Designing a minibinder for a divergent polysaccharide deacetylase

The target is a divergent polysaccharide deacetylase family protein, or possibly one domain of it, from unclassified Gammaproteobacteria. Its binding site consists mostly of loops, with contributions from helix and strand.

Target sequence: MAREVLALPPEVTLSILPRLSASRQTAEAASRLGHEVMLHQPMDSVTHRALGPGGLTLDHTRVDLEAVLAANLRSVPHAVGVNNHMGSLLTGEHASMHWLMEALRRHGNLFFVDSRTNPRSVAQRTARTMGIATARRDVFLDNMRDPVRIRESLYQAARLARLKGSAIAIGHPYPETLEVLRRELPRLREQGIELQPVSRVIAYQRSPETWHASSSPLPQVAKSSKP

Starting binder, 78 residues: MIERAYDQEFSEDDDDAYWQPEDDFDYEEDLTPAERELLYEAFDIMVKLYKKKGGPVRAKFRIEVDEDGNESLLMEIL

Predicted complex (target, then binder):
Amino acid sequence: MAREVLALPPEVTLSILPRLSASRQTAEAASRLGHEVMLHQPMDSVTHRALGPGGLTLDHTRVDLEAVLAANLRSVPHAVGVNNHMGSLLTGEHASMHWLMEALRRHGNLFFVDSRTNPRSVAQRTARTMGIATARRDVFLDNMRDPVRIRESLYQAARLARLKGSAIAIGHPYPETLEVLRRELPRLREQGIELQPVSRVIAYQRSPETWHASSSPLPQVAKSSKP
Amino acid sequence: MIERAYDQEFSEDDDDAYWQPEDDFDYEEDLTPAERELLYEAFDIMVKLYKKKGGPVRAKFRIEVDEDGNESLLMEIL
């Protein structure tokens, strides 16, 4: 785990791959530094790329999926949500997604973020139908490891947040991505973009008419990122 | 808002296998059924190209509507 990722603002949620040599230690360090922690769950892709440890596949039964997820969560302590790593095949499967959401409920009502690696994904819809708190990825920052393109994608996420009230961007711990984030996140804050952990974004999306930017308990602050 | 945690061990970069729209609209929630089918077609083309190349493929796409209301998918492989 690069120290540079942990040095990002604590409002940046960190999603951690399971069952790697540094997974537990990274999750514990992230939590101590105030980051929200998620499990980055490997799932089968349509191109059948290698999943690494803890991957979920079409061959898994309900019991297999539950057991794999449980082991993965043990390796990423403090996780309060899950998003898919790859998953272009598995997130299109109603049975697998149903079993996943059952397991998330059982493990403390974990939320789910659909990474949208397949436009046919049923993961967010399944989560929503089953009462699992959920959102989806709006922008990938670093499909190209070019600082200029990463910056353009980051500002695309900012524009979407202004237009729609919120946006979720996913990026990798590439040196190019981290440099852009380090340089540009303070500037976005100066422009009135509010950085929020994923759980807060999900809460906003569920009840935007009751969102409160302060300690006020009353309804009706349309979340706004306006400067 | 940040993706998978750092990991000094190699991890697969499968994020190259999917798209984001070139423009700023929320294409999933704002798409008509016809536009959604074109997005599915774009994805299927990308999968075929990935398998043919043996690795990540990048493209731009957009949906254009002619004056008769016909929608078409335009893709540019990068």

All structures and binding effects here, however plausible, are computed and have not been measured. Each design is made from the running best and compared with it, and substitutions always refer to the binder.

Does Y18T confer improved recognition of the target?

Prediction: Yes, recognition improves. On the binder's second strand, tyrosine lies against target T117, R137 and F140. Threonine keeps the F140 contact and hydrogen-bonds to target N143 as the binder shifts, suggesting that a smaller polar side chain fits well here. Y18T is carried forward.

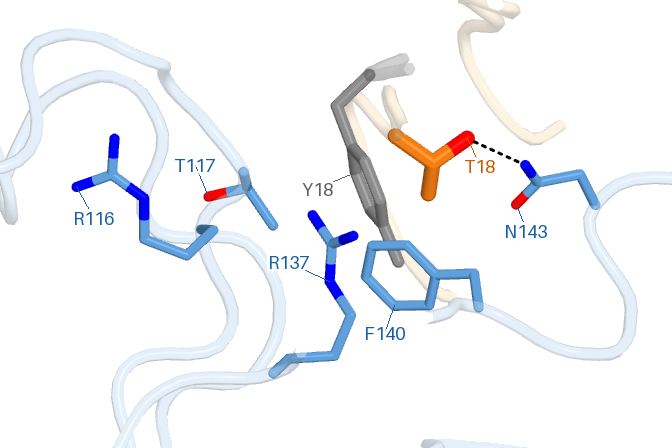
Y18T near target T117, R137, F140 and N143, with the old side chain gray, the new one orange and target residues blue. Each close-up shows one of several predicted models, with close polar atoms joined by dashes; the description keeps to bonds found in a majority of the models.

What's the verdict on D14Q+D16T+E22Q?

Prediction: Very unfavourable, with much weaker binding and no reliable placement of the binder. All three substitutions remove negative charge from loops. D14 ordinarily hydrogen-bonds to target H85 and Y174, and D16 to target G87 and S88, while E22 only grazes target Q156. Disrupting this network is a plausible cause, though no substitution is isolated.

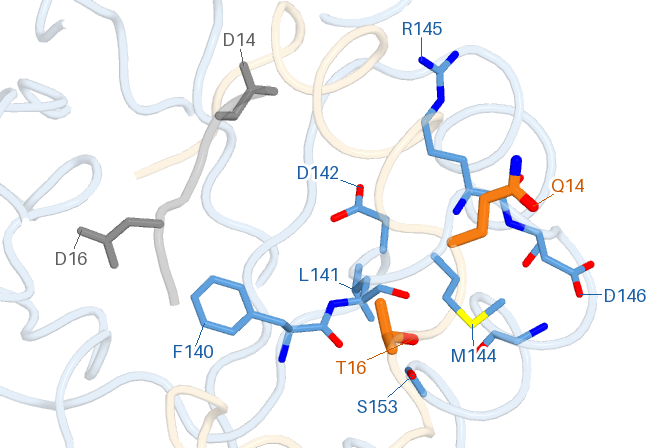
D14Q and D16T, superimposed on the earlier pose, with target F140, D142, M144 and R149.

What is the expected effect of T18Y+D23E on binding?

Prediction: Expected to have essentially no effect. The pose shifts, and the restored tyrosine only brushes target F140 and N143. Loop residue E23 gains a backbone hydrogen bond to target Q156, and binder D26 gains salt bridges to target R136 and K164, perhaps offsetting the lost threonine contacts. The running best stands.

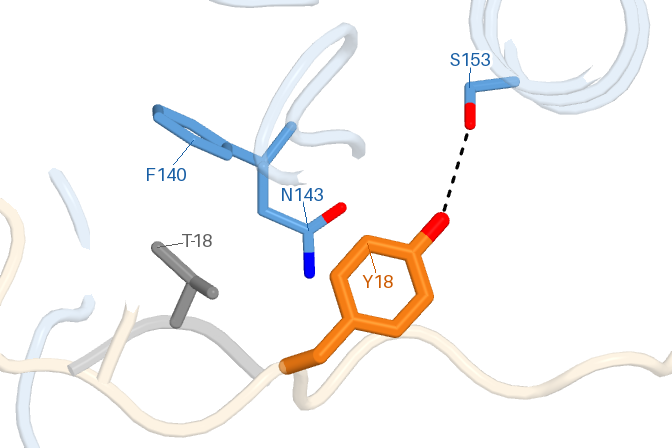
T18Y with target F140, N143 and S153.

Does D13E+T18F improve recognition?

Prediction: No, recognition worsens greatly, and no dependable complex emerges. The pair lengthens a loop residue whose backbone bonds to target R49 and removes the hydroxyl from position 18, which had bonded to target N143. Either could contribute, but the earlier contacts don't explain so large a loss.

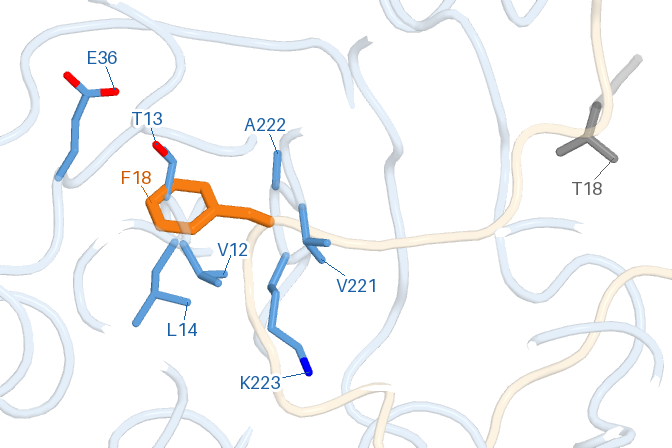
T18F, superimposed on the earlier pose, with target V12, T13, L14 and E36.

What's the verdict on E9P+D44Q?

Prediction: Strongly unfavourable, with far weaker binding and an uncertain pose. E9, on the first strand, rests against target N143, and helix residue D44 forms a salt bridge with target R120. Proline could distort the strand, and neutral glutamine cannot keep the charge pairing.

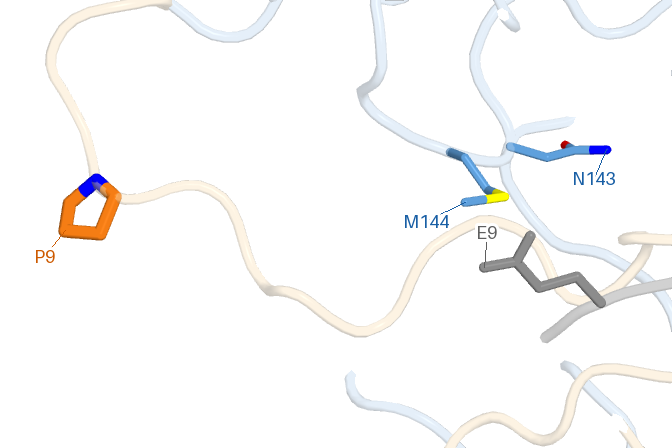
E9P, superimposed on the earlier pose, with target N143 and M144.

How is E12R+F43T expected to affect binding?

Prediction: Expected to diminish binding greatly, leaving no trustworthy pose. The backbone of strand residue E12 bonds to target R49, so arginine here may bring like charges together. On the helix, threonine would cover much less of target N118 and P119 than phenylalanine does. Their separate effects are unknown.

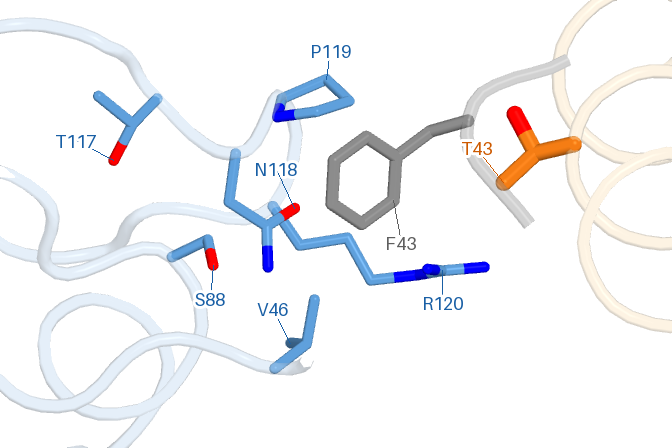
F43T, superimposed on the earlier pose, with target V46, S88, N118 and P119.

Does Q8I+P21A+D24G confer improved recognition?

Prediction: Yes, recognition improves. Position 8 has no lasting target contact either way, and A21 keeps proline's backbone hydrogen bond to target Q156. Loop position 24, previously without a stable contact, now skims target Q156 and L160. Elsewhere, salt bridges appear from binder E9 to target R149 and from binder E12 and D16 to target R49, so the benefit may be indirect. All three substitutions are kept.

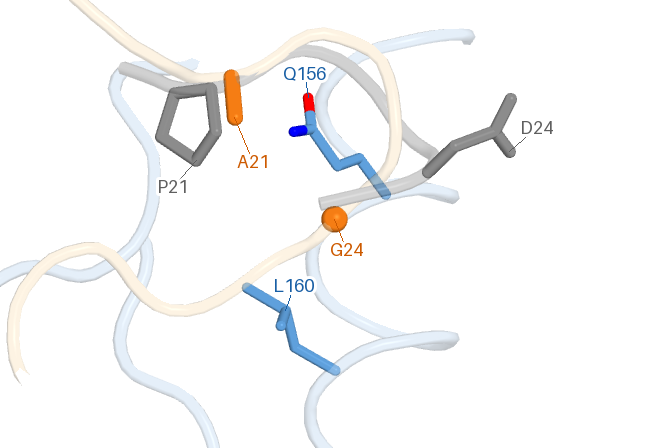
P21A and D24G with target Q156 and L160, the old binder superimposed on the new pose.

What's the verdict on A17V+Q20N?

Prediction: Favourable, as binding improves. Both lie on the second strand, where position 17 remains at the fringe of the interface. The shorter N20 gives up glutamine's hydrogen bonds to target S153 and Q156, but keeps the bond to the target F140 backbone and nestles against V139 and F140. That closer fit may outweigh the losses, which include the salt bridges to target R49. This becomes the running best.

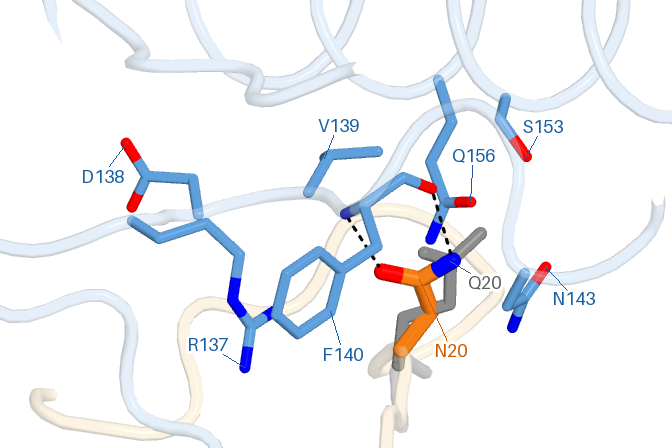
Q20N with target V139, F140, S153 and Q156.

What effect on binding is expected from T18F+N20Q+L39V?

Prediction: Expected to diminish binding. F18 touches target N143 as well as F140, and V39 on the helix still meets target P119. Q20 regains its bond to target S153 but loses the packing against V139 and F140. This fits a preference for asparagine, although the other substitutions could also be responsible.

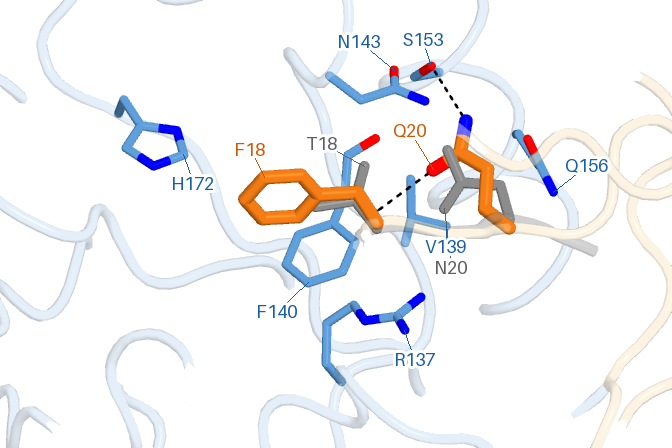
N20Q and T18F with target V139, F140, N143 and S153.

Does T18Q+E22T improve recognition?

Prediction: Yes, recognition improves. Q18 rests on target F140 as threonine did, and T22 stays marginal to target Q156, so local contacts offer little explanation. Elsewhere, binder D16 and F43 gain packing against target S88, while binder D14 loses a backbone bond to target R49. Both substitutions join the running best.

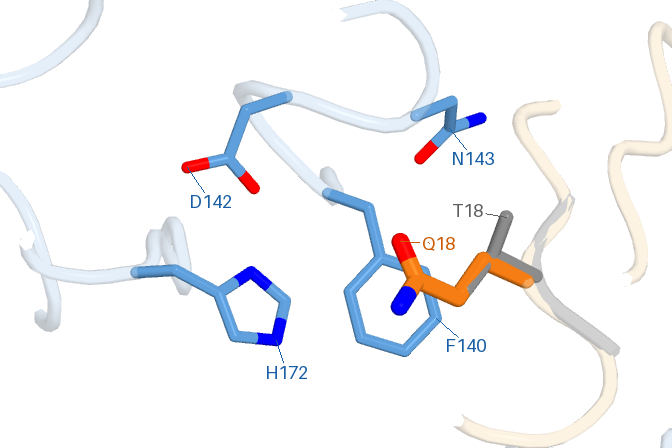
T18Q with target F140, D142, N143 and H172.

What's the verdict on W19L?

Prediction: Unfavourable, with weaker binding. Leucine on the second strand preserves the contact with target P119 and the backbone bond to target R137. Lacking tryptophan's ring NH, however, it cannot hydrogen-bond to the target R116 backbone. Losing that bond and the broad ring probably accounts for the decline.

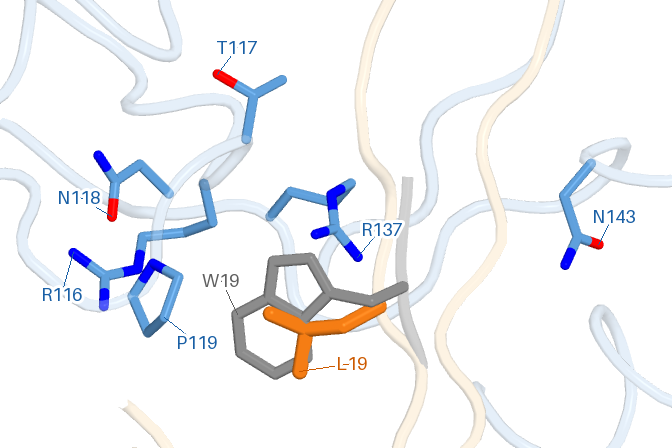
W19L with target R116, T117, P119 and R137.

What is the expected effect of D13G?

Prediction: Expected to leave binding about the same. This loop position bonds to target R49 through its backbone, which glycine does too, so the aspartate side chain appears dispensable. The running best keeps D13.

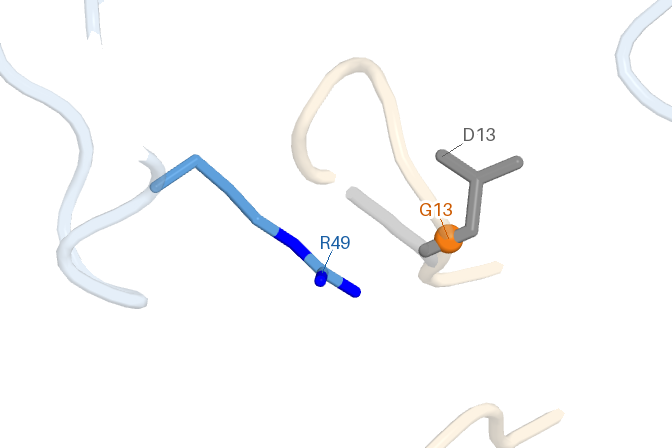
D13G with target R49.

Does Y40F confer improved recognition?

Prediction: No; recognition is essentially unaffected. Either ring on the helix lies against target P119 and R120, suggesting that the hydroxyl adds little. Y40 stays.

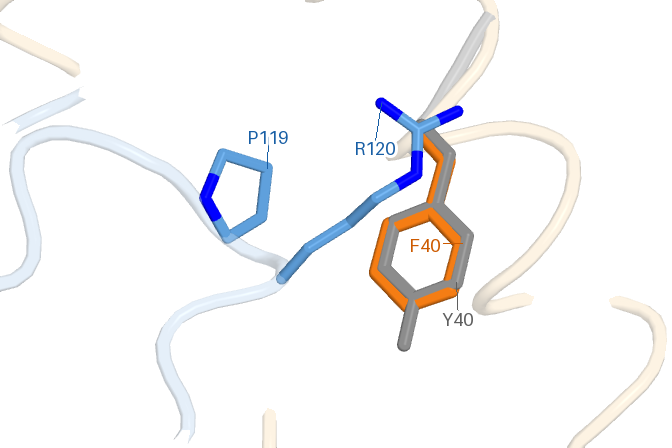
Y40F with target P119 and R120.

What's the verdict on V17I?

Prediction: Neutral, with binding about unchanged. Valine only grazes target R49, T117 and F140, whereas the larger isoleucine reaches target T47. Helix contacts from binder F43 to target S88 and binder Y50 to target R49 disappear, possibly cancelling the gain. V17 is retained.

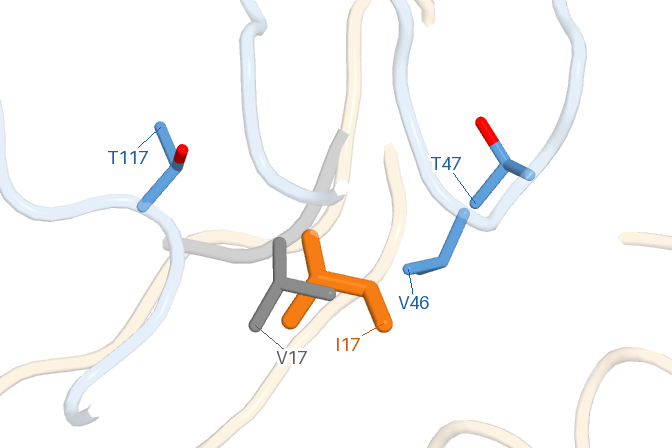
V17I with target V46, T47 and T117.

How is L38A+K51R expected to affect binding?

Prediction: Expected to diminish binding. On the helix, R51 trades lysine's packing against target T47 for a hydrogen bond to the target V46 backbone, and the salt bridge from binder E9 to target R149 is lost. Position 38 makes no lasting target contact, though trimming it could loosen the binder's own fold.

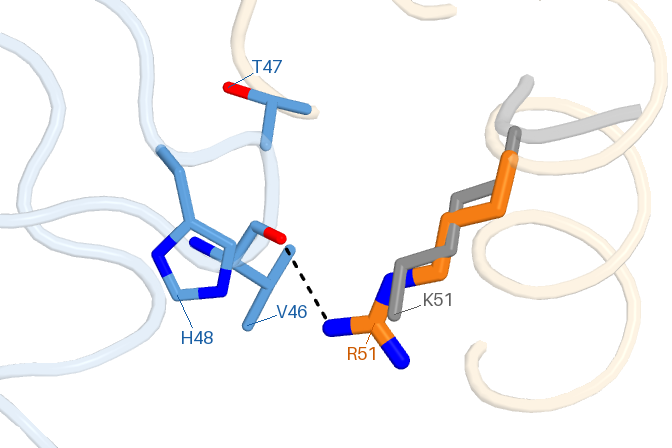
K51R with target V46, T47 and H48.

Does S11V+F43H improve recognition?

Prediction: No, recognition worsens. V11 on the first strand sits more firmly against target N143 than serine does. H43 keeps phenylalanine's contacts with target N118 and P119 but loses those with V46 and S88. The smaller, more polar ring may fill this space less well, although its effect isn't isolated.

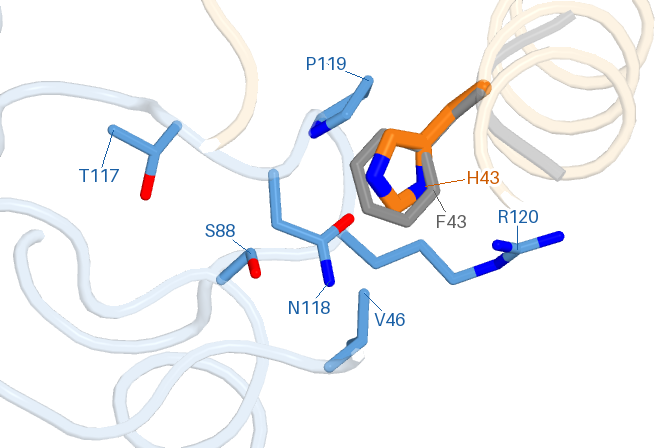
F43H with target V46, S88, N118 and P119.

What's the verdict on E12L+Q18T?

Prediction: Neutral, as binding hardly changes. Leucine gives up glutamate's salt bridge with target R49 and leans on target T47 instead, while T18 keeps the target F140 contact. New backbone bonds from binder D15 to target S45 and T47 may compensate. Neither substitution is kept.

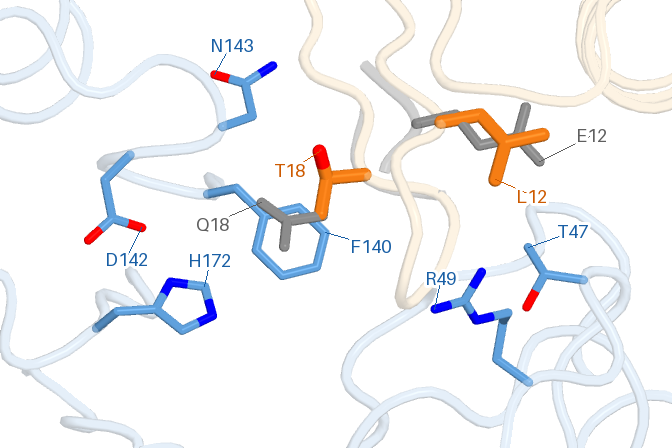
E12L and Q18T with target T47, R49, F140 and N143.

The best design overall carries Q8I+A17V+Y18Q+Q20N+P21A+E22T+D24G. It is predicted to bind far better than the start, with a well-defined modelled interface.

Final sequence: MIERAYDIEFSEDDDDVQWNATDGFDYEEDLTPAERELLYEAFDIMVKLYKKKGGPVRAKFRIEVDEDGNESLLMEIL

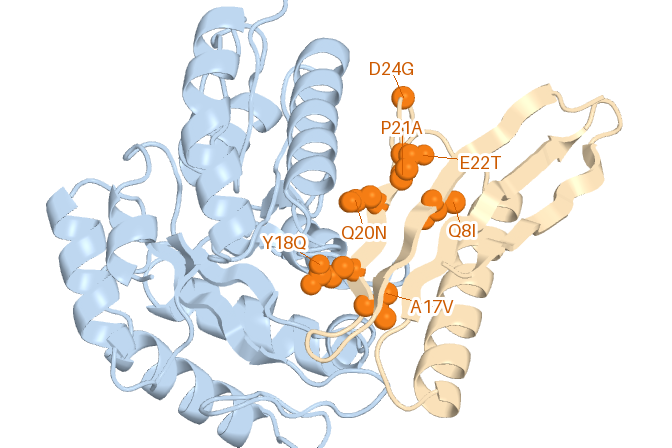
The final complex, with the target pale blue, the binder pale orange and side chains that differ from the start as orange spheres.

The predictions favour a binder whose second strand lies along target R137 to F140. They favour glutamine or threonine at position 18 against target F140, tryptophan at 19 bonding to the target R116 backbone, and asparagine at 20 against target V139 and F140. On the helix, they favour phenylalanine at 43 spanning target V46, S88, N118 and P119, and accept tyrosine or phenylalanine at 40.

Acidic residues complement this arginine-rich site in the model: binder E9 pairs with target R149, D16 with R49, D26 with R136, E28 with R116, D30 with K164 and D44 with R120. Binder D16 also hydrogen-bonds to target G87 and S88. Not every acid appears necessary, since designs without one at 12, 13, 22 or 24 hold up.

The clearest substitution to avoid is W19L. The predictions also discourage phenylalanine at 18, smaller polar residues at 43, proline at 9, arginine at 12 or 51, and neutralizing D14, D16 or D44, though each of these appears only alongside other substitutions.